Scientist: The target is a helix-turn-helix transcriptional regulator from Rhodococcus: MAADNIRMTPAVQAVLTLLLRHPEKEIYGYRVMDALGYSSGKTYRILARLTGANWLVRHDPGVDSVSGKPRVTYSIAPAARTTIKAALADARERERRGSRFRAHGPRLPPSIE

The starting minibinder is: HMSVAEILEKYKALVREVFLAQAVARAGDPDVGDAEEQEKELQFIFEMLESLARLYPNDPAKAHDALADFFEIFKR

In silico complex, binder last:
Amino acid sequence: MAADNIRMTPAVQAVLTLLLRHPEKEIYGYRVMDALGYSSGKTYRILARLTGANWLVRHDPGVDSVSGKPRVTYSIAPAARTTIKAALADARERERRGSRFRAHGPRLPPSIE
Amino acid sequence: HMSVAEILEKYKALVREVFLAQAVARAGDPDVGDAEEQEKELQFIFEMLESLARLYPNDPAKAHDALADFFEIFKR
């Protein structure tokens, strides 16, 4: 199995932030795609990765799916909520540190952070 | 005239083709992993297709409709 580290790219952060607004709510994959303006490939590879890490739960449809169109949904795994919030906080902190020297004036070489 | 199993394999092949083409087109995208990671992601997506087909094990027309509905979204 590949390492369980999740690359916290801007897109991964956006997906997790969206889902954390209502962490117990089941949402369709296409709704994540529409809400963020991502392609299907980008959306579903992120959802697959997060589900494989047990950060999300994938809910498969049953035989009694309403509306006659069965759909797969996703929600934040309850056991992963704290881990996800910590990962988001760490990613945001790294972004702040990476931009700090630009905020204080003239550009410095990357190695002087 | 295709069985549910044959329809499922058709849509797995179509999804693989689109998924890998998008990865090639976006080789610099940080969300595109190496070949091993992409194959794991594909297997997860294939499990989704299998769950849809399992709803209609003896109804190829309904299985086709469910898989086609997903693929129409996926290929966009």
């Amino acid at each position: 199995m590949a390492a369980d580290n999740i690359r916290m790219t801007p897109a991964v952060q956006a997906v997790l932030t969206l889902l954390l607004r209502h962490p117990e709510k089941e949402i369709y994959g296409y709704r994540v795609m529409d809400a963020l303006g991502y392609s299907s490939g980008k959306t579903y590879r992120i959802l697959a990765r997060l589900t494989g890490a047990n950060w999300l739960v994938r809910h498969d449809p049953g035989v009694d799916s309403v509306s006659g169109k069965p759909r797969v949904t996703y929600s934040i795994a309850p056991a992963a909520r704290t881990t996800i919030k910590a990962a988001l906080a760490d990613a945001r902190e790294r972004e702040r540190r990476g931009s700090r020297f630009r905020a204080h004036g003239p550009r410095l070489p990357p190695s002087i952070e | 005239h295709m069985s549910v199993a044959e329809i499922l394999e058709k849509y797995k092949a179509l999804v693989r083709e689109v998924f890998l083409a998008q990865a090639v087109a976006r080789a610099g995208d940080p969300d595109v992993g190496d070949a091993e990671e992409q194959e794991k992601e594909l297997q997860f997506i294939f499990e989704m297709l299998e769950s849809l087909a399992r709803l209609y094990p003896n109804d190829p027309a309904k299985a086709h409709d469910a898989l086609a509905d997903f693929f129409e979204i996926f290929k966009r």

Colleague: Structures and outcomes alike are computed here, not measured.

Scientist: Binder Met48, in helix 2, rests against target Tyr44 and Val72. How does M48D affect affinity?

Colleague: Predicted affinity increases, and this mutant becomes the parent, the design we build on and compare against. Asp48 keeps the contact with target Val72, forms a salt bridge with Arg58 and hydrogen-bonds to Tyr74. A polar side chain probably suits those last two partners better than methionine does.

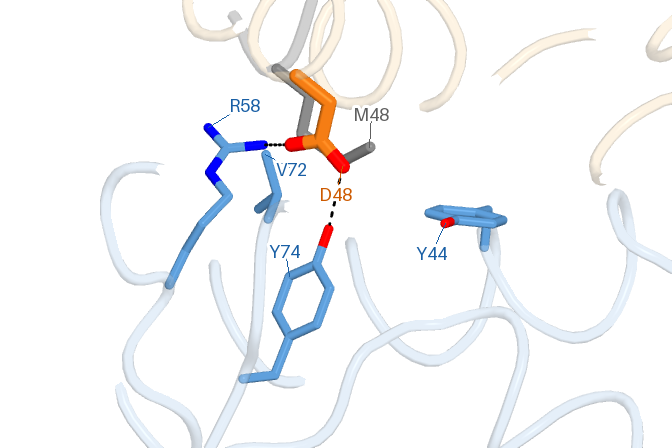
M48D beside target Tyr44, Arg58, Val72 and Tyr74, with the old side chain gray, the new one orange and target residues blue. Dashes in these pictures mark polar contacts in a single prediction; a bond that most other predictions lack is treated as absent in the text.

Scientist: Binder Glu47 also forms a salt bridge with target Arg58. Is E47G worth pursuing?

Colleague: Yes, it is predicted to bind better and becomes the parent. Gly47 only grazes that arginine, so the contacts don't explain the gain.

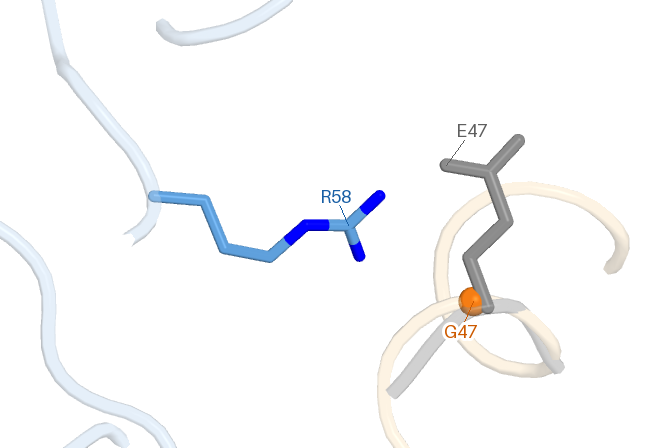
E47G beside target Arg58.

Scientist: In helix 3, binder Asp65 pairs with target Lys69. Is D65F tolerated without loss of affinity?

Colleague: No, predicted affinity drops, so the parent stays. Phe65 finds no lasting target contact, and losing the charge pair is the likely cost.

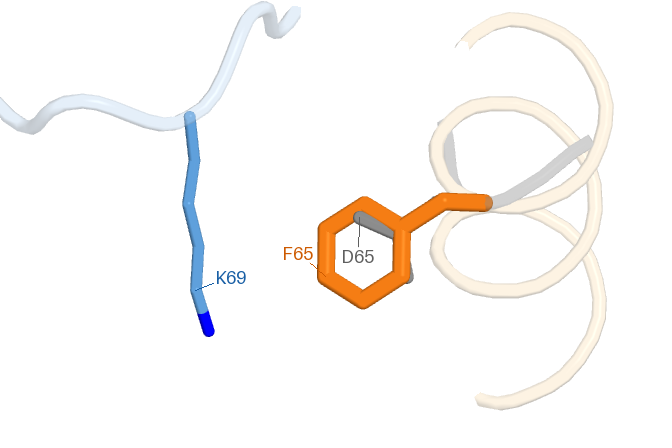
D65F beside target Lys69.

Scientist: Binder Arg26, in helix 1, sits near target Lys42. Binder Glu41, in helix 2, touches target Arg45 and Ala48 and forms salt bridges with Arg45 and Arg49. Do R26E and E41T together strengthen or weaken the complex?

Colleague: They strengthen it in the prediction, and both join the parent. Glu26 hydrogen-bonds to target Ser39 and pairs with Arg45. Thr41 lies against target Tyr44 and Arg45, and binder Phe44 now reaches that tyrosine too. Trading repulsion between positive charges for attraction plausibly helps, but neither edit can be credited alone.

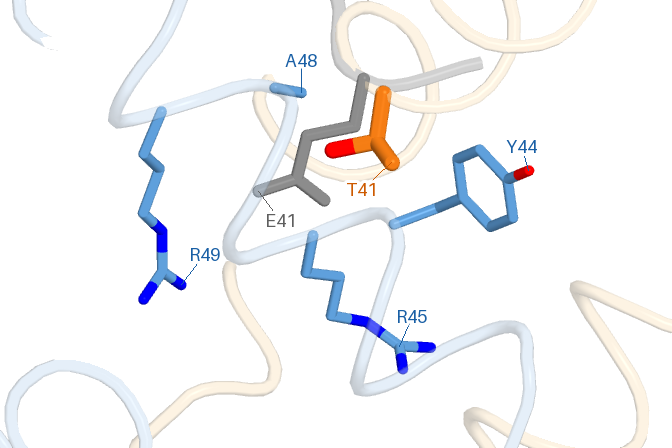
E41T beside target Tyr44, Arg45, Ala48 and Arg49.

Scientist: Binder Ile73, in helix 3, leans on target Tyr30 and Met33. What does I73N do to affinity?

Colleague: It has no discernible predicted effect, so the parent stays. Asn73 touches only the tyrosine, while binder Asp69 and Arg76 gain salt bridges to target Lys69 and Asp34, respectively. These may offset the lost hydrophobic contact.

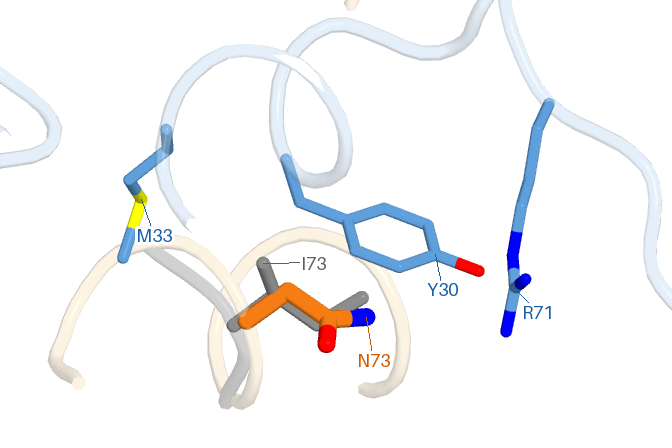
I73N beside target Tyr30, Met33 and Arg71.

Scientist: Binder Thr41 touches target Tyr44 and Arg45, and binder Asp48 engages target Arg58, Val72 and Tyr74. Is T41S with D48N worth pursuing?

Colleague: Not for binding, which is predicted to be unchanged, so neither is kept. Ser41 retains only the Arg45 contact, and binder Phe44 also leaves target Tyr44. Asn48 keeps all three partners, with a hydrogen bond to Arg58 that may stand in for the salt bridge.

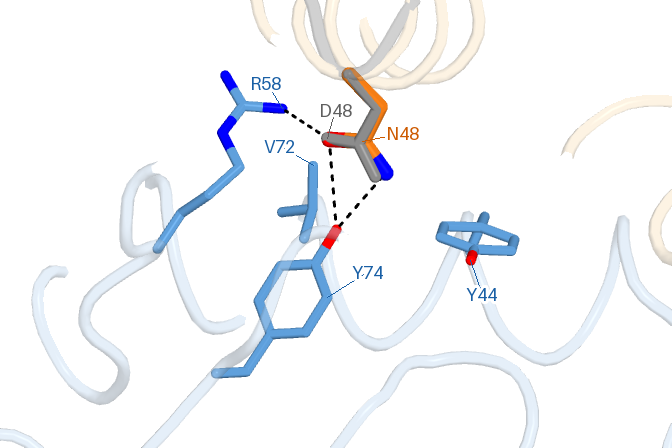
D48N beside target Tyr44, Arg58, Val72 and Tyr74.

Scientist: D48E lengthens the acidic side chain that pairs with target Arg58. Is it tolerated?

Colleague: Yes, with predicted affinity unchanged, and the parent keeps Asp48. Glu48 loses the salt bridge but nestles against target Tyr44, Val72 and Tyr74, hydrogen-bonding to both tyrosines. This site seems to accept more than one polar arrangement.

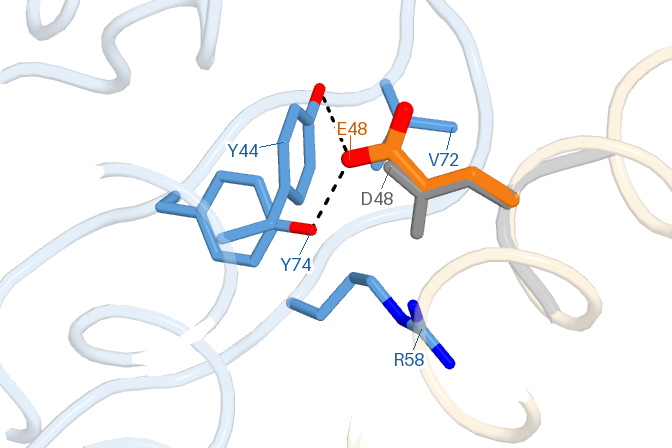
D48E beside target Tyr44, Arg58, Val72 and Tyr74.

Scientist: D48N alone removes the charge facing target Arg58. Does it strengthen or weaken the complex?

Colleague: It is predicted to do neither, so Asp48 stays. Asn48 hydrogen-bonds to target Arg58 and Tyr74 and touches Val72. Aspartate, glutamate and asparagine all bond to Tyr74, unlike methionine, which suggests that hydrogen bonding matters more here than charge.

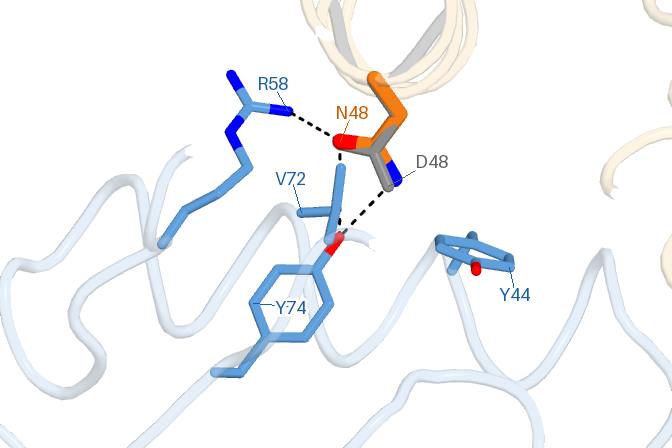
D48N beside target Tyr44, Arg58, Val72 and Tyr74.

Scientist: T41Y puts a ring where binder Thr41 meets target Tyr44 and Arg45. What is the effect on affinity?

Colleague: No clear effect is predicted, and Thr41 stays. Tyr41 lies along target Arg45, Ala48 and Arg49. Meanwhile, binder Asp31 and Glu37 each lose a bond to Arg49, and binder Val32 leaves Arg45. The gains and losses may cancel.

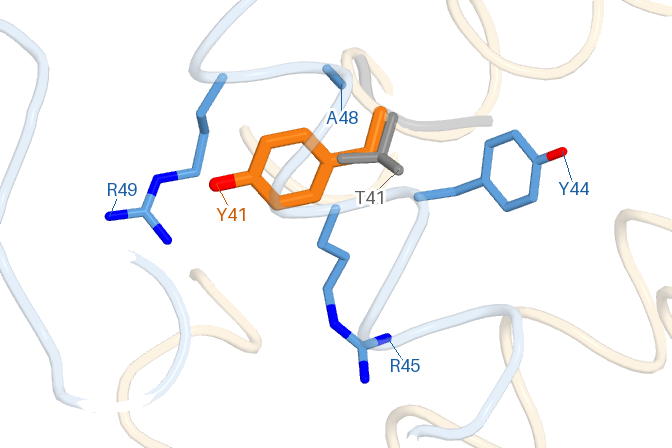
T41Y beside target Tyr44, Arg45, Ala48 and Arg49.

Scientist: Binder Asp48 pairs with target Arg58, and binder Ile73 rests on target Tyr30 and Met33. Is D48N with I73G worth pursuing?

Colleague: Not for binding, which is expected to match the parent's, so neither is kept. Asn48 again hydrogen-bonds to target Arg58 and Tyr74, while Gly73 scarcely reaches Tyr30 and Met33. Binder Asp69 gains a salt bridge to target Lys69. As with I73N, the isoleucine's packing appears replaceable.

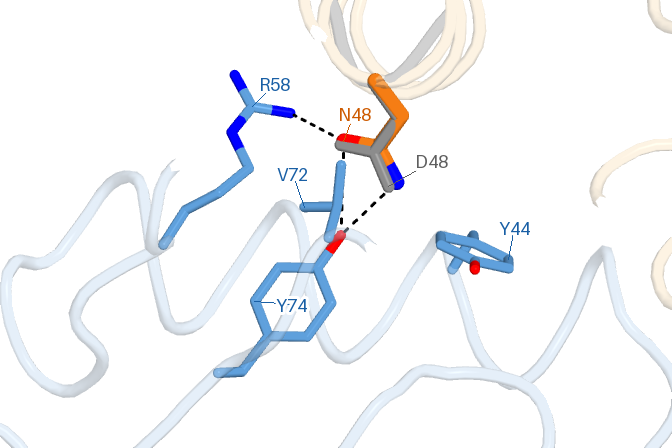
D48N beside target Tyr44, Arg58, Val72 and Tyr74.

Scientist: Binder Gly28 lies in a loop without persistent target contact. Is G28E tolerated?

Colleague: Yes, computed affinity is unchanged, and the parent stays. Glu28 finds no regular partner either, which probably explains why the added charge matters little.

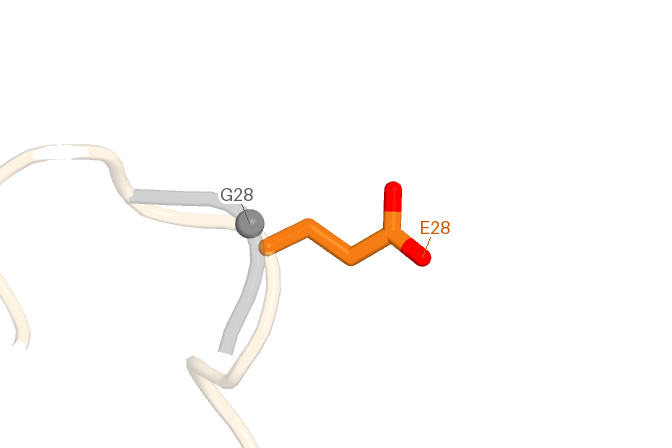
G28E, with no target residue close enough to draw.

Scientist: Binder Glu37, in helix 2, forms a salt bridge with target Arg49. Does E37Y strengthen or weaken the complex?

Colleague: Neither, by prediction, so Glu37 stays. Tyr37 leans on target Arg45 and hydrogen-bonds to its backbone. That may compensate for losing both the salt bridge and binder Asp31's backbone bond to target Arg49.

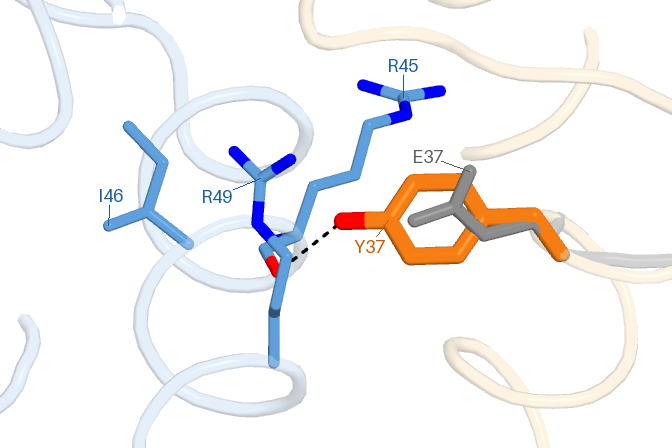
E37Y beside target Arg45, Ile46 and Arg49.

Scientist: Along binder helix 2, Ile45 touches target Tyr44, and Leu52 touches target Pro61 and Pro70. How do I45V and L52V together affect affinity?

Colleague: Modelled affinity shows no discernible change, and neither is kept. Val45 still reaches the tyrosine, but Val52 only brushes the prolines. Binder Ser51 gains a hydrogen bond to target Asp60, and binder Arg76 pairs with target Asp34, perhaps balancing the looser packing.

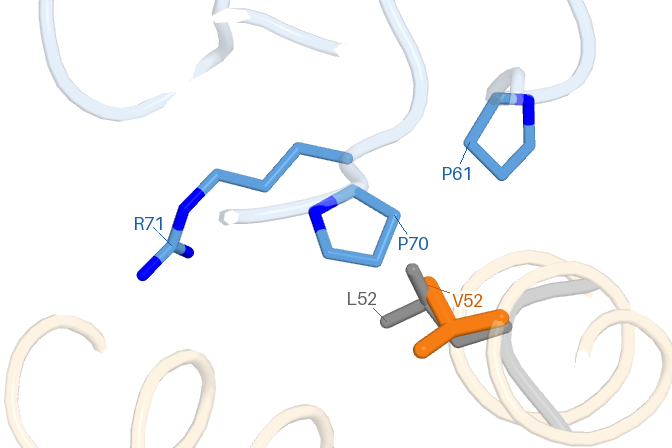
L52V beside target Pro61, Pro70 and Arg71.

Scientist: Binder Ser51, on the same helix, sits against target Pro61. Is S51N worth pursuing?

Colleague: Not for binding, which is predicted to be the same, so Ser51 stays. Asn51 touches the same proline, and its amide apparently adds nothing useful.

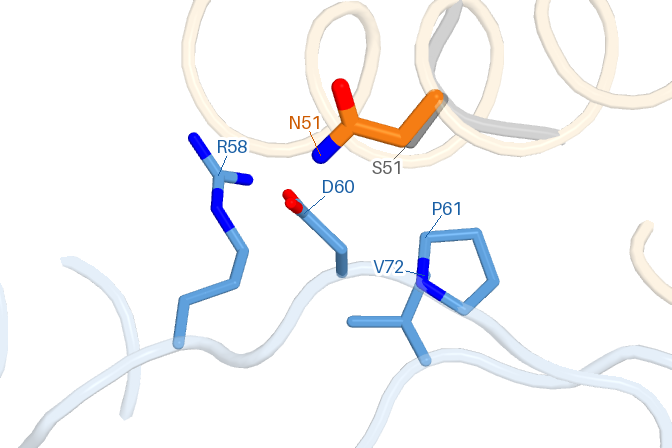
S51N beside target Arg58, Asp60, Pro61 and Val72.

Scientist: Binder Tyr56, in a loop, rests on target Pro70. Is Y56E tolerated?

Colleague: Yes, with predicted affinity unchanged, though it isn't carried forward. Glu56 makes no sustained target contact, so the ring's packing probably contributes little.

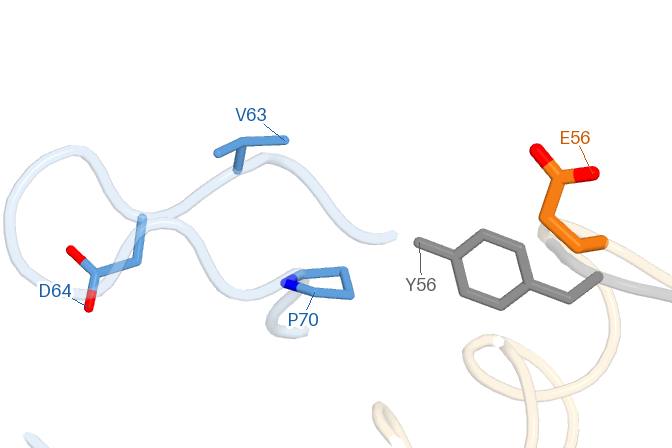
Y56E beside target Val63, Asp64 and Pro70.

Scientist: Binder Asp48 pairs with target Arg58, while binder Leu52 meets target Pro61 and Pro70. Do D48N and L52I strengthen or weaken the complex?

Colleague: They are predicted to do neither, and the parent stays. Asn48 hydrogen-bonds to target Arg58 and Tyr74, while Ile52 hardly reaches the prolines. Close packing at binder position 52 seems dispensable, although both substitutions there come with a second edit.

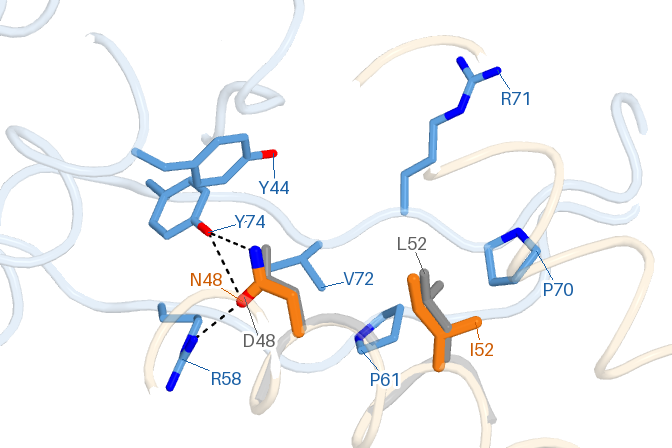
D48N and L52I beside target Tyr44, Arg58, Pro61, Pro70, Val72 and Tyr74.

Scientist: Binder Gln22, in helix 1, hydrogen-bonds to target Ser40 and the backbone of Gly41. What does Q22S do to affinity?

Colleague: Nothing discernible in the prediction, so Gln22 stays. The shorter Ser22 hydrogen-bonds to target Arg45 instead, possibly an even trade of polar contacts.

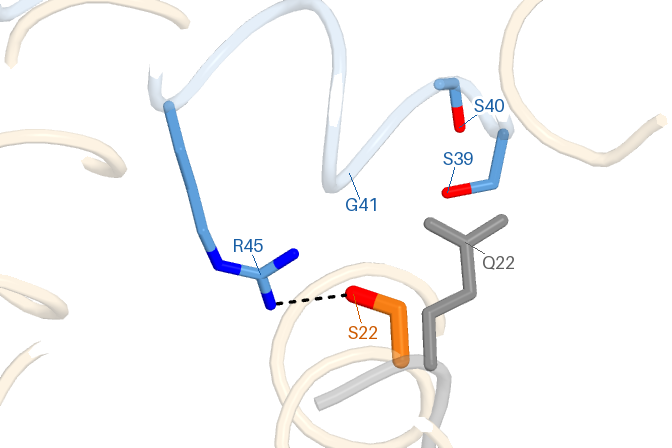
Q22S beside target Ser39, Ser40, Gly41 and Arg45.

Scientist: Which design ranks best overall?

Colleague: The one carrying R26E, E41T, E47G and M48D, which is predicted to bind far better than the start, with a confidently modelled interface: HMSVAEILEKYKALVREVFLAQAVAEAGDPDVGDAEEQEKTLQFIFGDLESLARLYPNDPAKAHDALADFFEIFKR

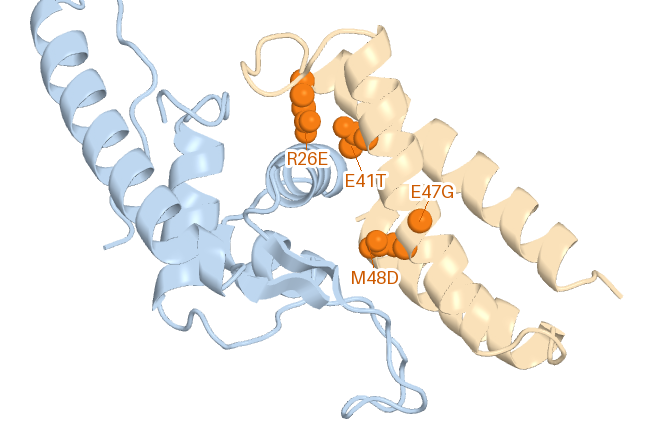
The whole final complex, with the target pale blue, the binder pale orange and side chains that differ from the start as orange spheres.

Scientist: What does this target want from a binder?

Colleague: The predictions favor a hydrogen-bonding side chain at binder position 48, facing target Arg58 and Tyr74. Aspartate outranks methionine, and asparagine or glutamate does about as well as aspartate. At binder position 47, glycine outranks glutamate for unclear reasons.

Around target Lys42, Arg45 and Arg49, the favored design presents acidic Glu26, Asp29, Asp31 and Glu37, though the last can be tyrosine. Glu26 is supported only jointly with Thr41, whose position also accepts tyrosine or, alongside D48N, serine.

Binder Phe44, Ile45, Phe70 and Phe74 form a hydrophobic cluster around target Tyr44, while binder Phe19 covers target Gly41 and Arg45. No mutant changes those phenylalanines, so their importance is inferred from contacts. Binder positions 22, 28, 51, 52, 56 and 73 accept the substitutions tried.

The predictions argue against replacing binder Asp65 with phenylalanine and, less directly, against a positive charge at binder position 26, near target Lys42.